# Changes to a minibinder against a DUF2442 domain-containing protein

## The covered surface

The binder covers a mixed surface on a DUF2442 domain-containing protein from Pseudomonadota. It spans the target's aromatic N-terminus, a hydrophobic patch formed by strands and a loop, an acidic stretch, and a neighboring groove. The binder is a 94-residue helical miniprotein.

Target sequence: MYWDVKVVKPLSDYRIYVEVEDGRKGVFDMKPYLDRGIFRELKDVHYFNQVGIVFGAVTWPNEQDIAPETLLEEMRPLESVAT

Starting design: MLSFEERLEKAVKAAKDYLKSEGKTVEDIYNKGDERKRLKFVAKLMFRTLFFMIKNPAEDEKAERILEKFLEQGLTDEDIIEAHKEYKERGLII

In silico complex, binder last:
């Protein structure tokens, strides 16, 4: 699906780098979500760094995931700074 | 009128049917926990992807095949929207 994530990499300060199948690239900041539900587990940097992809979704081992609309609306596009 | 738990049970069956139609098992997608736990997580991921397709209509063969399995179990577009909303309200997805 064109909204599937094909690359994810953990960054410092609770951020992730993502690449979407349709060619979009960006940085998503997890800090606003670290006190919500099962996402509290992400505060552990060792656990945070285990981010991966399951079925095109950004996921962590204990089933935290990011909805496509949240990811695409809130990620900071990298290619938007090119001039 | 379906509860979240009823929607999830139908989605688990749809997820298993979809994977079977693709020649796969849930272990090919997610290998943590028992089969039922794995299918529940795959169903959660399917709800999110179908929600996105409903709100952002586009042709995608894979998403359409997943939706077909959901419809065969009696889930509607509204059931998909409500389940996704509940996942967010429970803090299970952002």
């Amino acid at each position: 699906m064109y909204w599937d994530v094909k690359v994810v990499k953990p960054l410092s300060d609770y951020r992730i780098y993502v690449e979407v199948e349709d060619g979009r690239k960006g940085v998503f900041d997890m800090k606003p979500y670290l006190d919500r539900g099962i996402f509290r587990e992400l505060k552990d940097v060792h656990y945070f760094n285990q981010v991966g992809i399951v079925f095109g979704a950004v996921t962590w081992p204990n089933e935290q995931d990011i909805a496509p609309e949240t990811l695409l609306e809130e990620m900071r596009p990298l290619e938007s700074v090119a001039t | 009128m379906l509860s979240f738990e009823e929607r999830l049970e139908k989605a688990v069956k749809a997820a298993k049917d979809y994977l079977k139609s693709e020649g796969k098992t849930v272990e090919d997608i997610y290998n943590k926990g028992d089969e039922r736990k794995r299918l529940k997580f795959v169903a959660k991921l399917m709800f999110r992807t179908l929600f996105f397709m409903i709100k952002n209509p586009a042709e995608d063969e894979k998403a359409e095949r997943i939706l077909e399995k959901f419809l065969e179990q009696g889930l509607t577009d509204e059931d998909i929207i409500e389940a996704h909303k509940e996942y967010k309200e429970r803090g299970l997805i952002i």

Every structure and every effect on binding described here is a computed prediction, presumably a reasonable guess, and none is measured.

In the starting design, the binder's second helix crosses the target's V54, F55, E63 and D65 and reaches Y2 and W3. The binder's C-terminal tail ends with I94 among the target's F28, M30, Y33, F39 and I66. Each trial alters the incumbent, the best design up to that point, and is compared with it. All changes are to binder residues.

## The central helix and the edges of the site

Trial 1 makes the change L45F, which is expected to leave binding about the same. In the second helix, leucine lies against the target's V54, F55 and D65, whereas phenylalanine reaches only F55. The larger ring brings no evident benefit, and the starting design remains the incumbent.

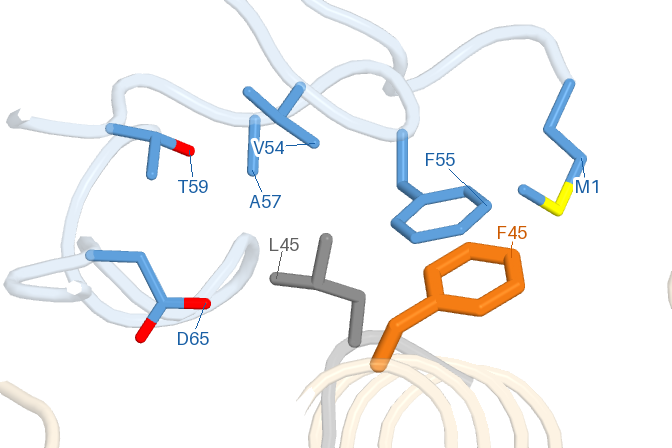
L45F near the target's V54, F55 and D65, with the old side chain in gray, the new one in orange and the target's residues in blue. The close-ups each come from a single predicted structure, whose polar contacts are dashed; a bond that most other predictions lack is treated as absent in the text.

Trial 2 introduces K88N, with no expected effect to speak of. Asparagine in the fourth helix gives up lysine's salt bridge to the target's E69 and hydrogen bond to T70, and only grazes R36. These polar links seem dispensable, perhaps because water competes for them. The change is not kept.

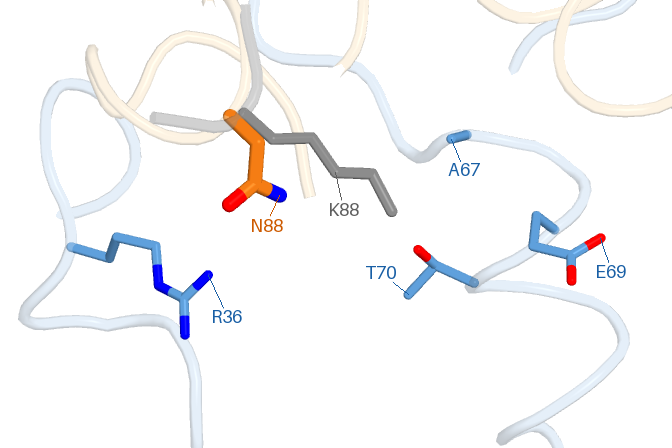
K88N with the target's R36, E69 and T70.

In trial 3, K37R, R38A and I93V together are expected to help. Arginine 37 preserves the salt bridge to the target's E63, position 38 has no lasting contact in either form, and valine in the tail meets D65 and A67 as isoleucine did. Elsewhere, the binder's L45 reaches the target's A57, and its R48 forms a hydrogen bond to the G56 backbone. The second helix may be seated better, but no single change can take the credit. This design becomes the incumbent.

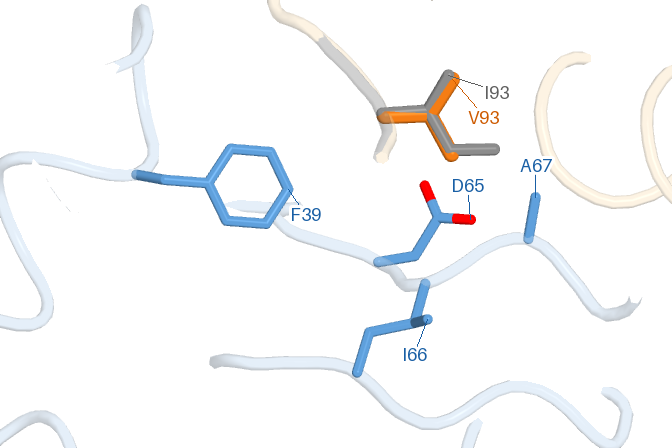
I93V with the target's D65, I66 and A67.

Trial 4 pairs K32P with A58L and is expected to help binding. Both positions lie in loops. Proline drops lysine's hydrogen bond to the target's P61 backbone, while leucine extends alanine's contact with Y2 to include W3. Better coverage of these rings or a stiffer loop could account for the gain. Both changes are carried forward.

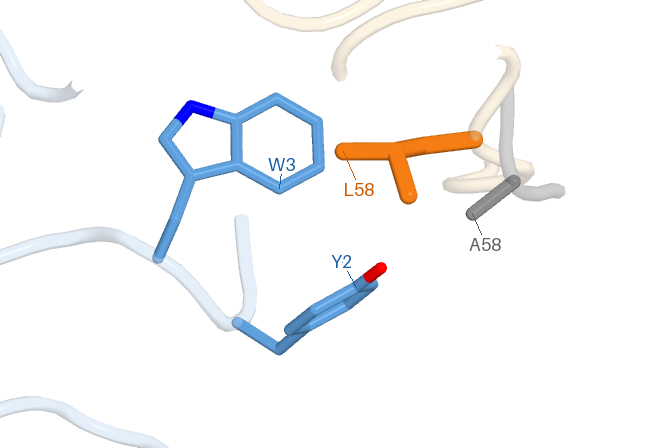
A58L beside the target's Y2 and W3.

R37Q, in trial 5, is expected neither to help nor to hurt. Glutamine replaces the salt bridge to the target's E63 with a hydrogen bond, suggesting that a positive charge is optional here. The incumbent retains arginine.

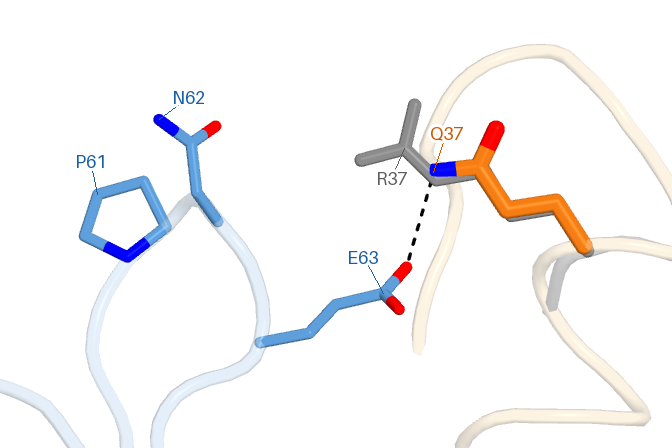
R37Q near the target's N62 and E63.

## The groove and the aromatic patches

Trial 6 combines A63K and I94L, and the pair is expected to hurt. Lysine in the third helix gains a salt bridge to the target's D4 and stays against W3, but loses M1. At the tail's tip, leucine keeps most of isoleucine's contacts and adds a backbone hydrogen bond to A67, but no longer reaches F28. A poorer fit in the groove or crowding near the target's N-terminus may outweigh the new bonds. Neither change is adopted.

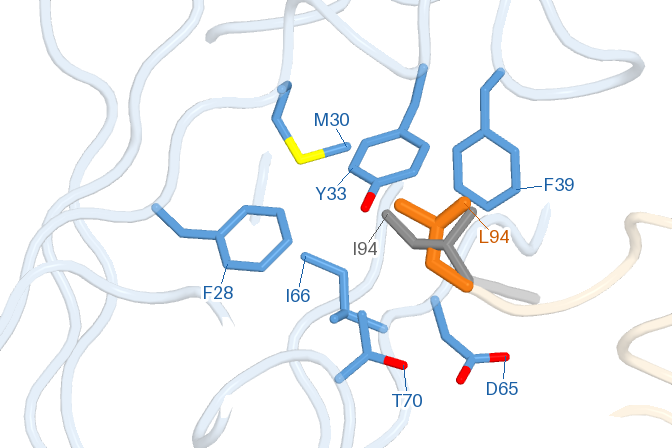
I94L among the target's F28, M30, Y33, F39 and I66.

M46D and I66V, tested in trial 7, are expected to hurt as well. The original side chains, from the second and third helices, both rest on the target's F55. Aspartate only brushes the ring and valine falls away from it, while several binder contacts with W3 also disappear. The likely cost is the loss of a nonpolar surround for F55, with a charge put in its place. The incumbent stands.

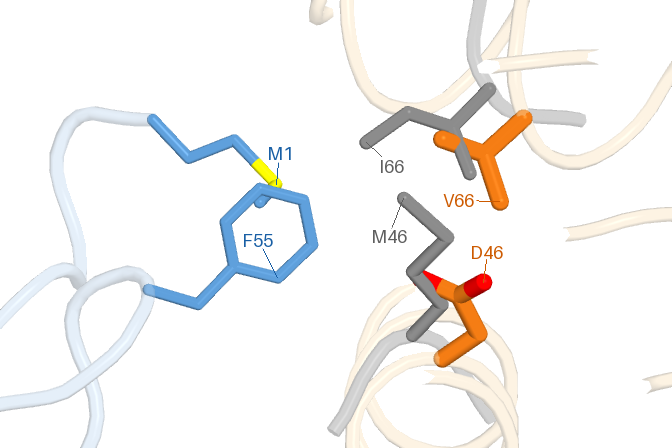
M46D and I66V around the target's F55.

Trial 8 makes the single change T49D, which is expected to help. In the second helix, threonine touches the target's M1 and forms a hydrogen bond with W3. Aspartate keeps both interactions and also lies against W3. A carboxylate is a good acceptor for the tryptophan ring NH, which may explain why the gain comes despite the nearby negative charge of the target's D4. D49 joins the incumbent.

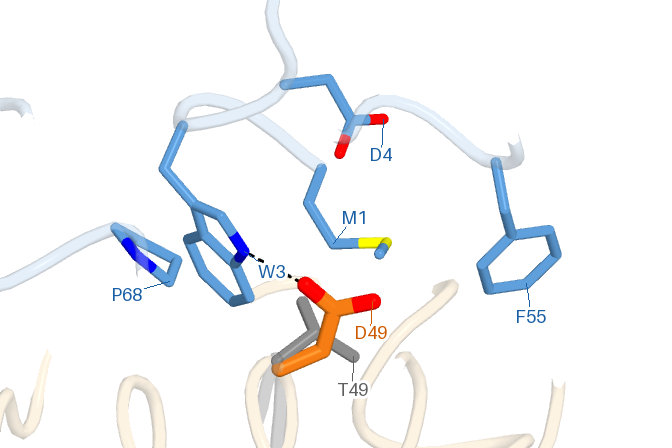
T49D with the target's M1, W3 and D4.

Trial 9 brings together K44R, A63L and I66F, which are expected to hurt. Arginine retains lysine's hydrogen bond to the target's E63 backbone and salt bridge to D65. Leucine adds M1 to its contact with W3, and phenylalanine still meets F55. However, the binder's L45 loses A57, its M46 loses F55, and its D60 loses a hydrogen bond to the Y2 backbone. The bulkier side chains may displace their neighbors, and the set is discarded.

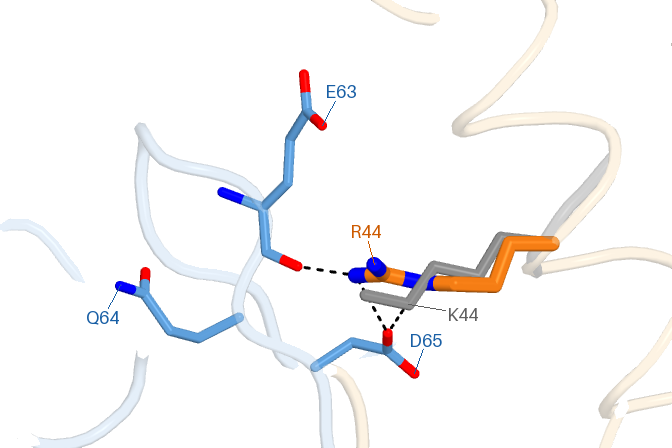
K44R with the target's E63 and D65.

For trial 10, the changes are R37N, F52K and M53I, and the expectation is that they hurt. Asparagine scarcely reaches the target's E63, while isoleucine makes firmer contact with W3. The binder's F52 spans the target's Y2, W3, P68, E69 and L72, but lysine retains only W3 and P68. Losing this broad aromatic contact is the most plausible cause, though it is not tested alone. The incumbent is unchanged.

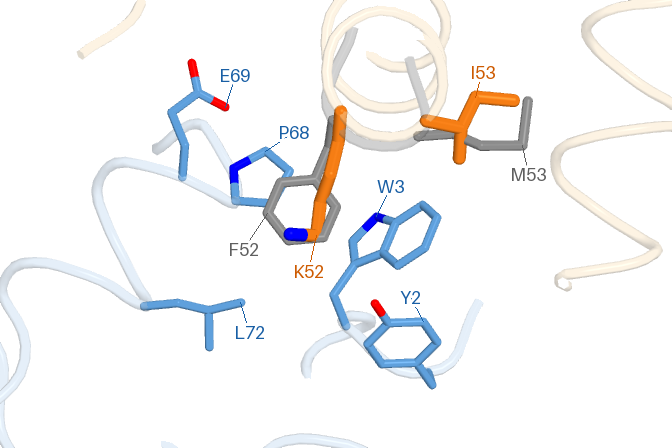
F52K and M53I near the target's Y2, W3, P68, E69 and L72.

Trial 11 applies L58V, D60F and V93W, a combination expected to hurt badly. Valine still touches the target's Y2. Phenylalanine lies against M1, Y2 and W3 but cannot form aspartate's hydrogen bond to the Y2 backbone. Tryptophan in the tail keeps D65 and loses A67. Salt bridges from the binder's R48 to D65 and from its K88 to E69 also break. Large rings at these two edges may shift the whole binder, and none of the changes is kept.

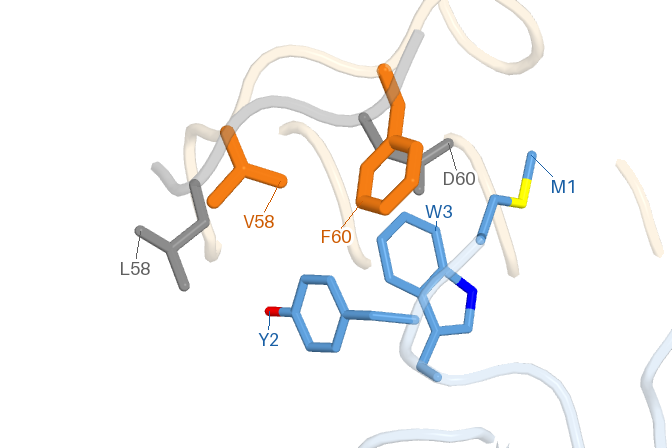
D60F and L58V beside the target's M1, Y2 and W3.

## The strands and the flanking loops

F41H alone, in trial 12, is expected to hurt. From the second helix, phenylalanine covers the target's V54, T59 and E63. Histidine loses T59, and the binder's R48 loses its salt bridge to D65. A smaller, more polar ring appears less suited to this strand surface, so F41 stays.

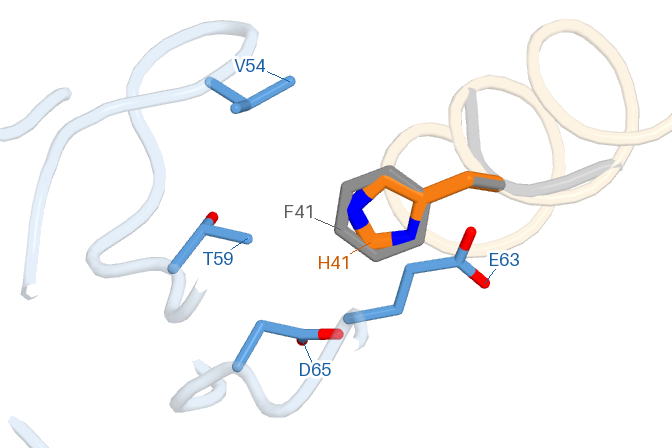
F41H against the target's V54, T59 and E63.

Trial 13 introduces K44N, L45K and H84A, which are expected to hurt binding. Asparagine abandons the target's E63 and D65, and alanine loses the hydrogen bond to E69. Lysine 45 is well connected, with hydrogen bonds to T59 and the V54 backbone and a salt bridge to D65. Yet it puts a charge into a largely nonpolar patch, and the binder's R48 comes away from A57 and P68. The new bonds presumably fail to repay these costs, and the incumbent holds.

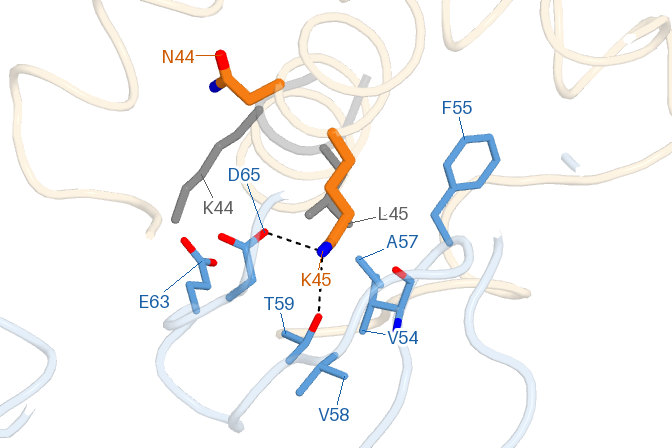
L45K and K44N with the target's V54, F55, T59, E63 and D65.

With L58I in trial 14, no appreciable difference is expected. Both side chains touch the target's Y2, so the exact branching seems unimportant at this loop position. Leucine is retained.

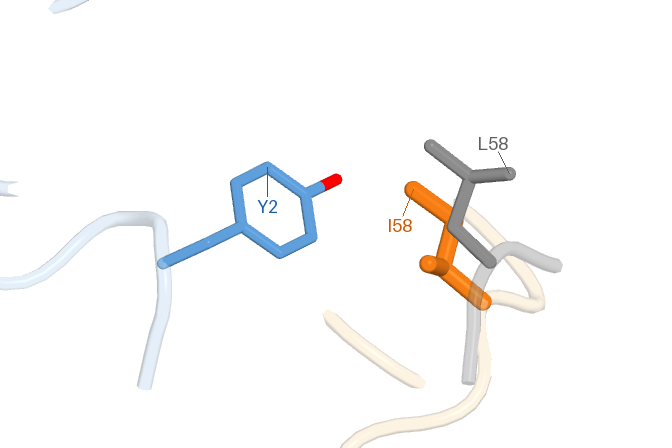
L58I beside the target's Y2.

Trial 15 tests R37S, and its expected effect is neutral. Serine gives up the salt bridge and makes only glancing contact with the target's E63. Together with the glutamine result, this suggests that the bridge contributes little. The incumbent keeps R37.

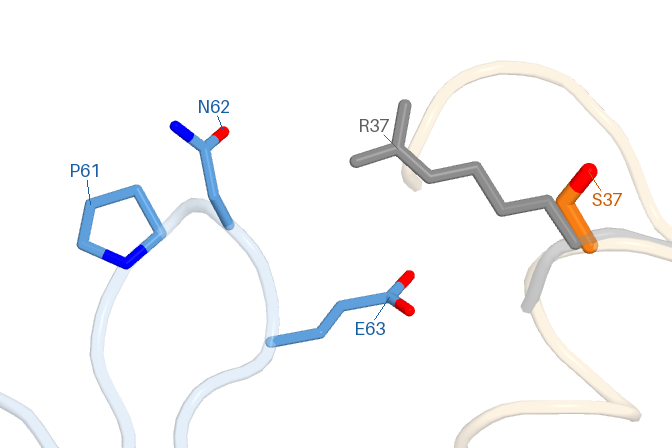
R37S near the target's N62 and E63.

## The rim of the interface

In trial 16, K44S, M53V and G91M are jointly expected to hurt. Serine loses the links to the target's E63 and D65, while valine rests against W3. Methionine in the tail touches G37 but forfeits glycine's backbone hydrogen bond with I38, and the binder's L92 also leaves I38. Glycine may permit a backbone shape that the tail needs, although the loss of K44 could matter as much. These changes are set aside.

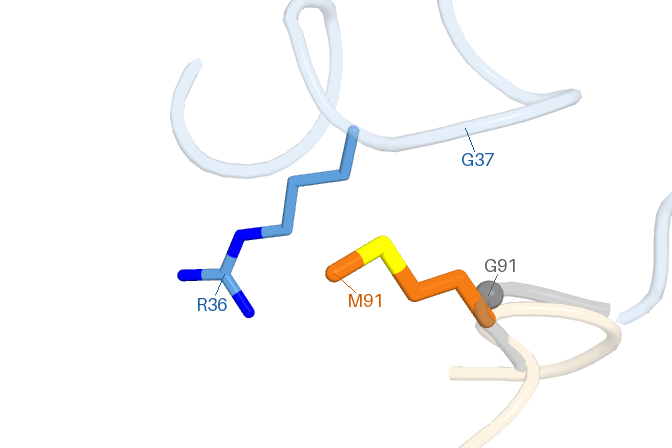
G91M next to the target's R36 and G37.

F51V, in trial 17, is expected to make little difference. Valine loses phenylalanine's contact with the target's E69, which suggests that this second-helix position is peripheral. F51 remains in the incumbent.

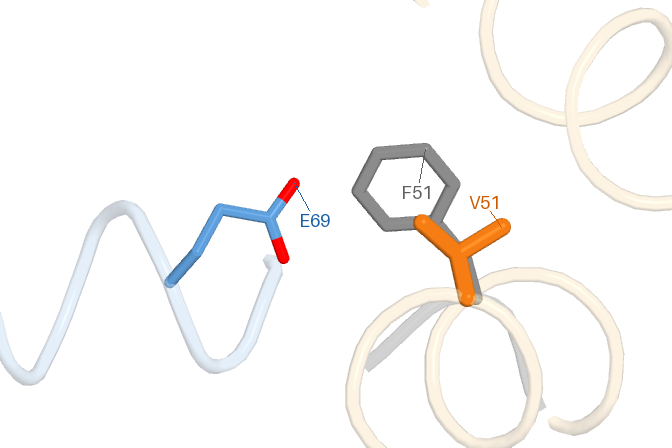
F51V near the target's E69.

Trial 18 combines L92W and V93Q, leaving expected binding essentially level. Tryptophan lies against the target's I38 as leucine does. Glutamine keeps D65 and A67 and adds a hydrogen bond to D65. This part of the tail seems to tolerate varied side chains when its contacts survive, but the pair is not adopted.

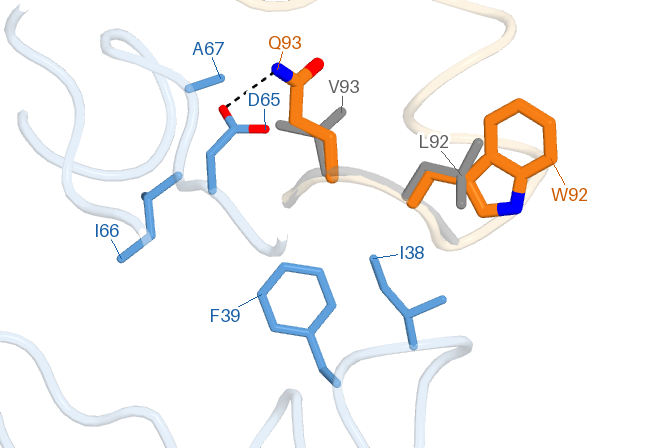
V93Q and L92W with the target's I38, D65 and A67.

Trial 19 makes the changes Y18R, L58Q and D60T, which are expected to hurt. Arginine in the first helix meets the target's F55 more fully than tyrosine does, but the binder's M46 and K62 lose that ring. Glutamine still touches Y2. Threonine also touches Y2 but gives up M1, W3 and the hydrogen bond to the Y2 backbone. Disruption at either aromatic patch could be responsible, and the incumbent stays.

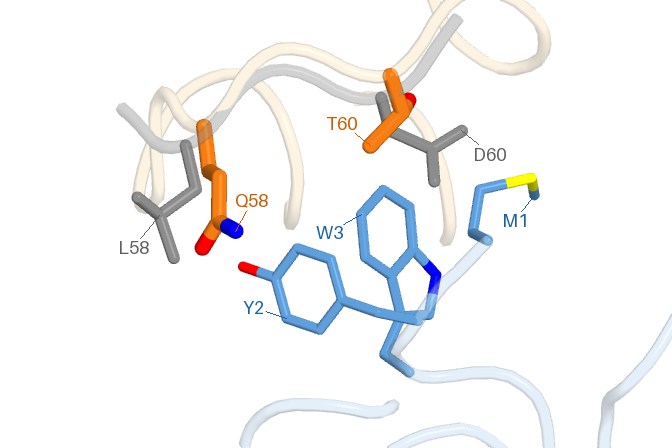
D60T and L58Q beside the target's M1, Y2 and W3.

## The complex

The best design overall is the one from trial 8, carrying K32P, K37R, R38A, T49D, A58L and I93V. It is predicted to bind far better than the starting design, and its interface is modelled with confidence.

Final design: MLSFEERLEKAVKAAKDYLKSEGKTVEDIYNPGDERRALKFVAKLMFRDLFFMIKNPLEDEKAERILEKFLEQGLTDEDIIEAHKEYKERGLVI

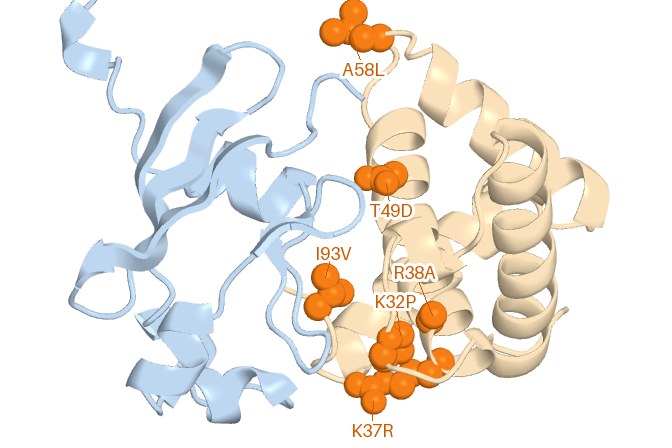
The whole final complex, with the target in pale blue, the binder in pale orange and the side chains that differ from the start as orange spheres.

## What this target wants from a binder

The predictions favor close-fitting nonpolar side chains over the target's V54, F55 and T59: phenylalanine at binder position 41, with L45, M46 and I66 around F55. At the target's N-terminus, they favor aspartate at binder position 49 to hydrogen-bond with W3, a broad aromatic side chain at 52, leucine or isoleucine at 58, and D60 to engage the Y2 backbone. Along the acidic stretch and groove, they favor K44 reaching the target's E63 and D65, and a tail with G91 and I94 that forms backbone hydrogen bonds. The preferences at 41 and 49 rest on single changes, while most others are inferred from combinations.

Binder positions 37, 51 and 88 appear tolerant, and an added salt bridge is no assurance of a predicted gain. The predictions argue against charges at binder positions 45, 46 and 52, short side chains at 44, extra bulk at 63, and large rings placed together at 60 and 93.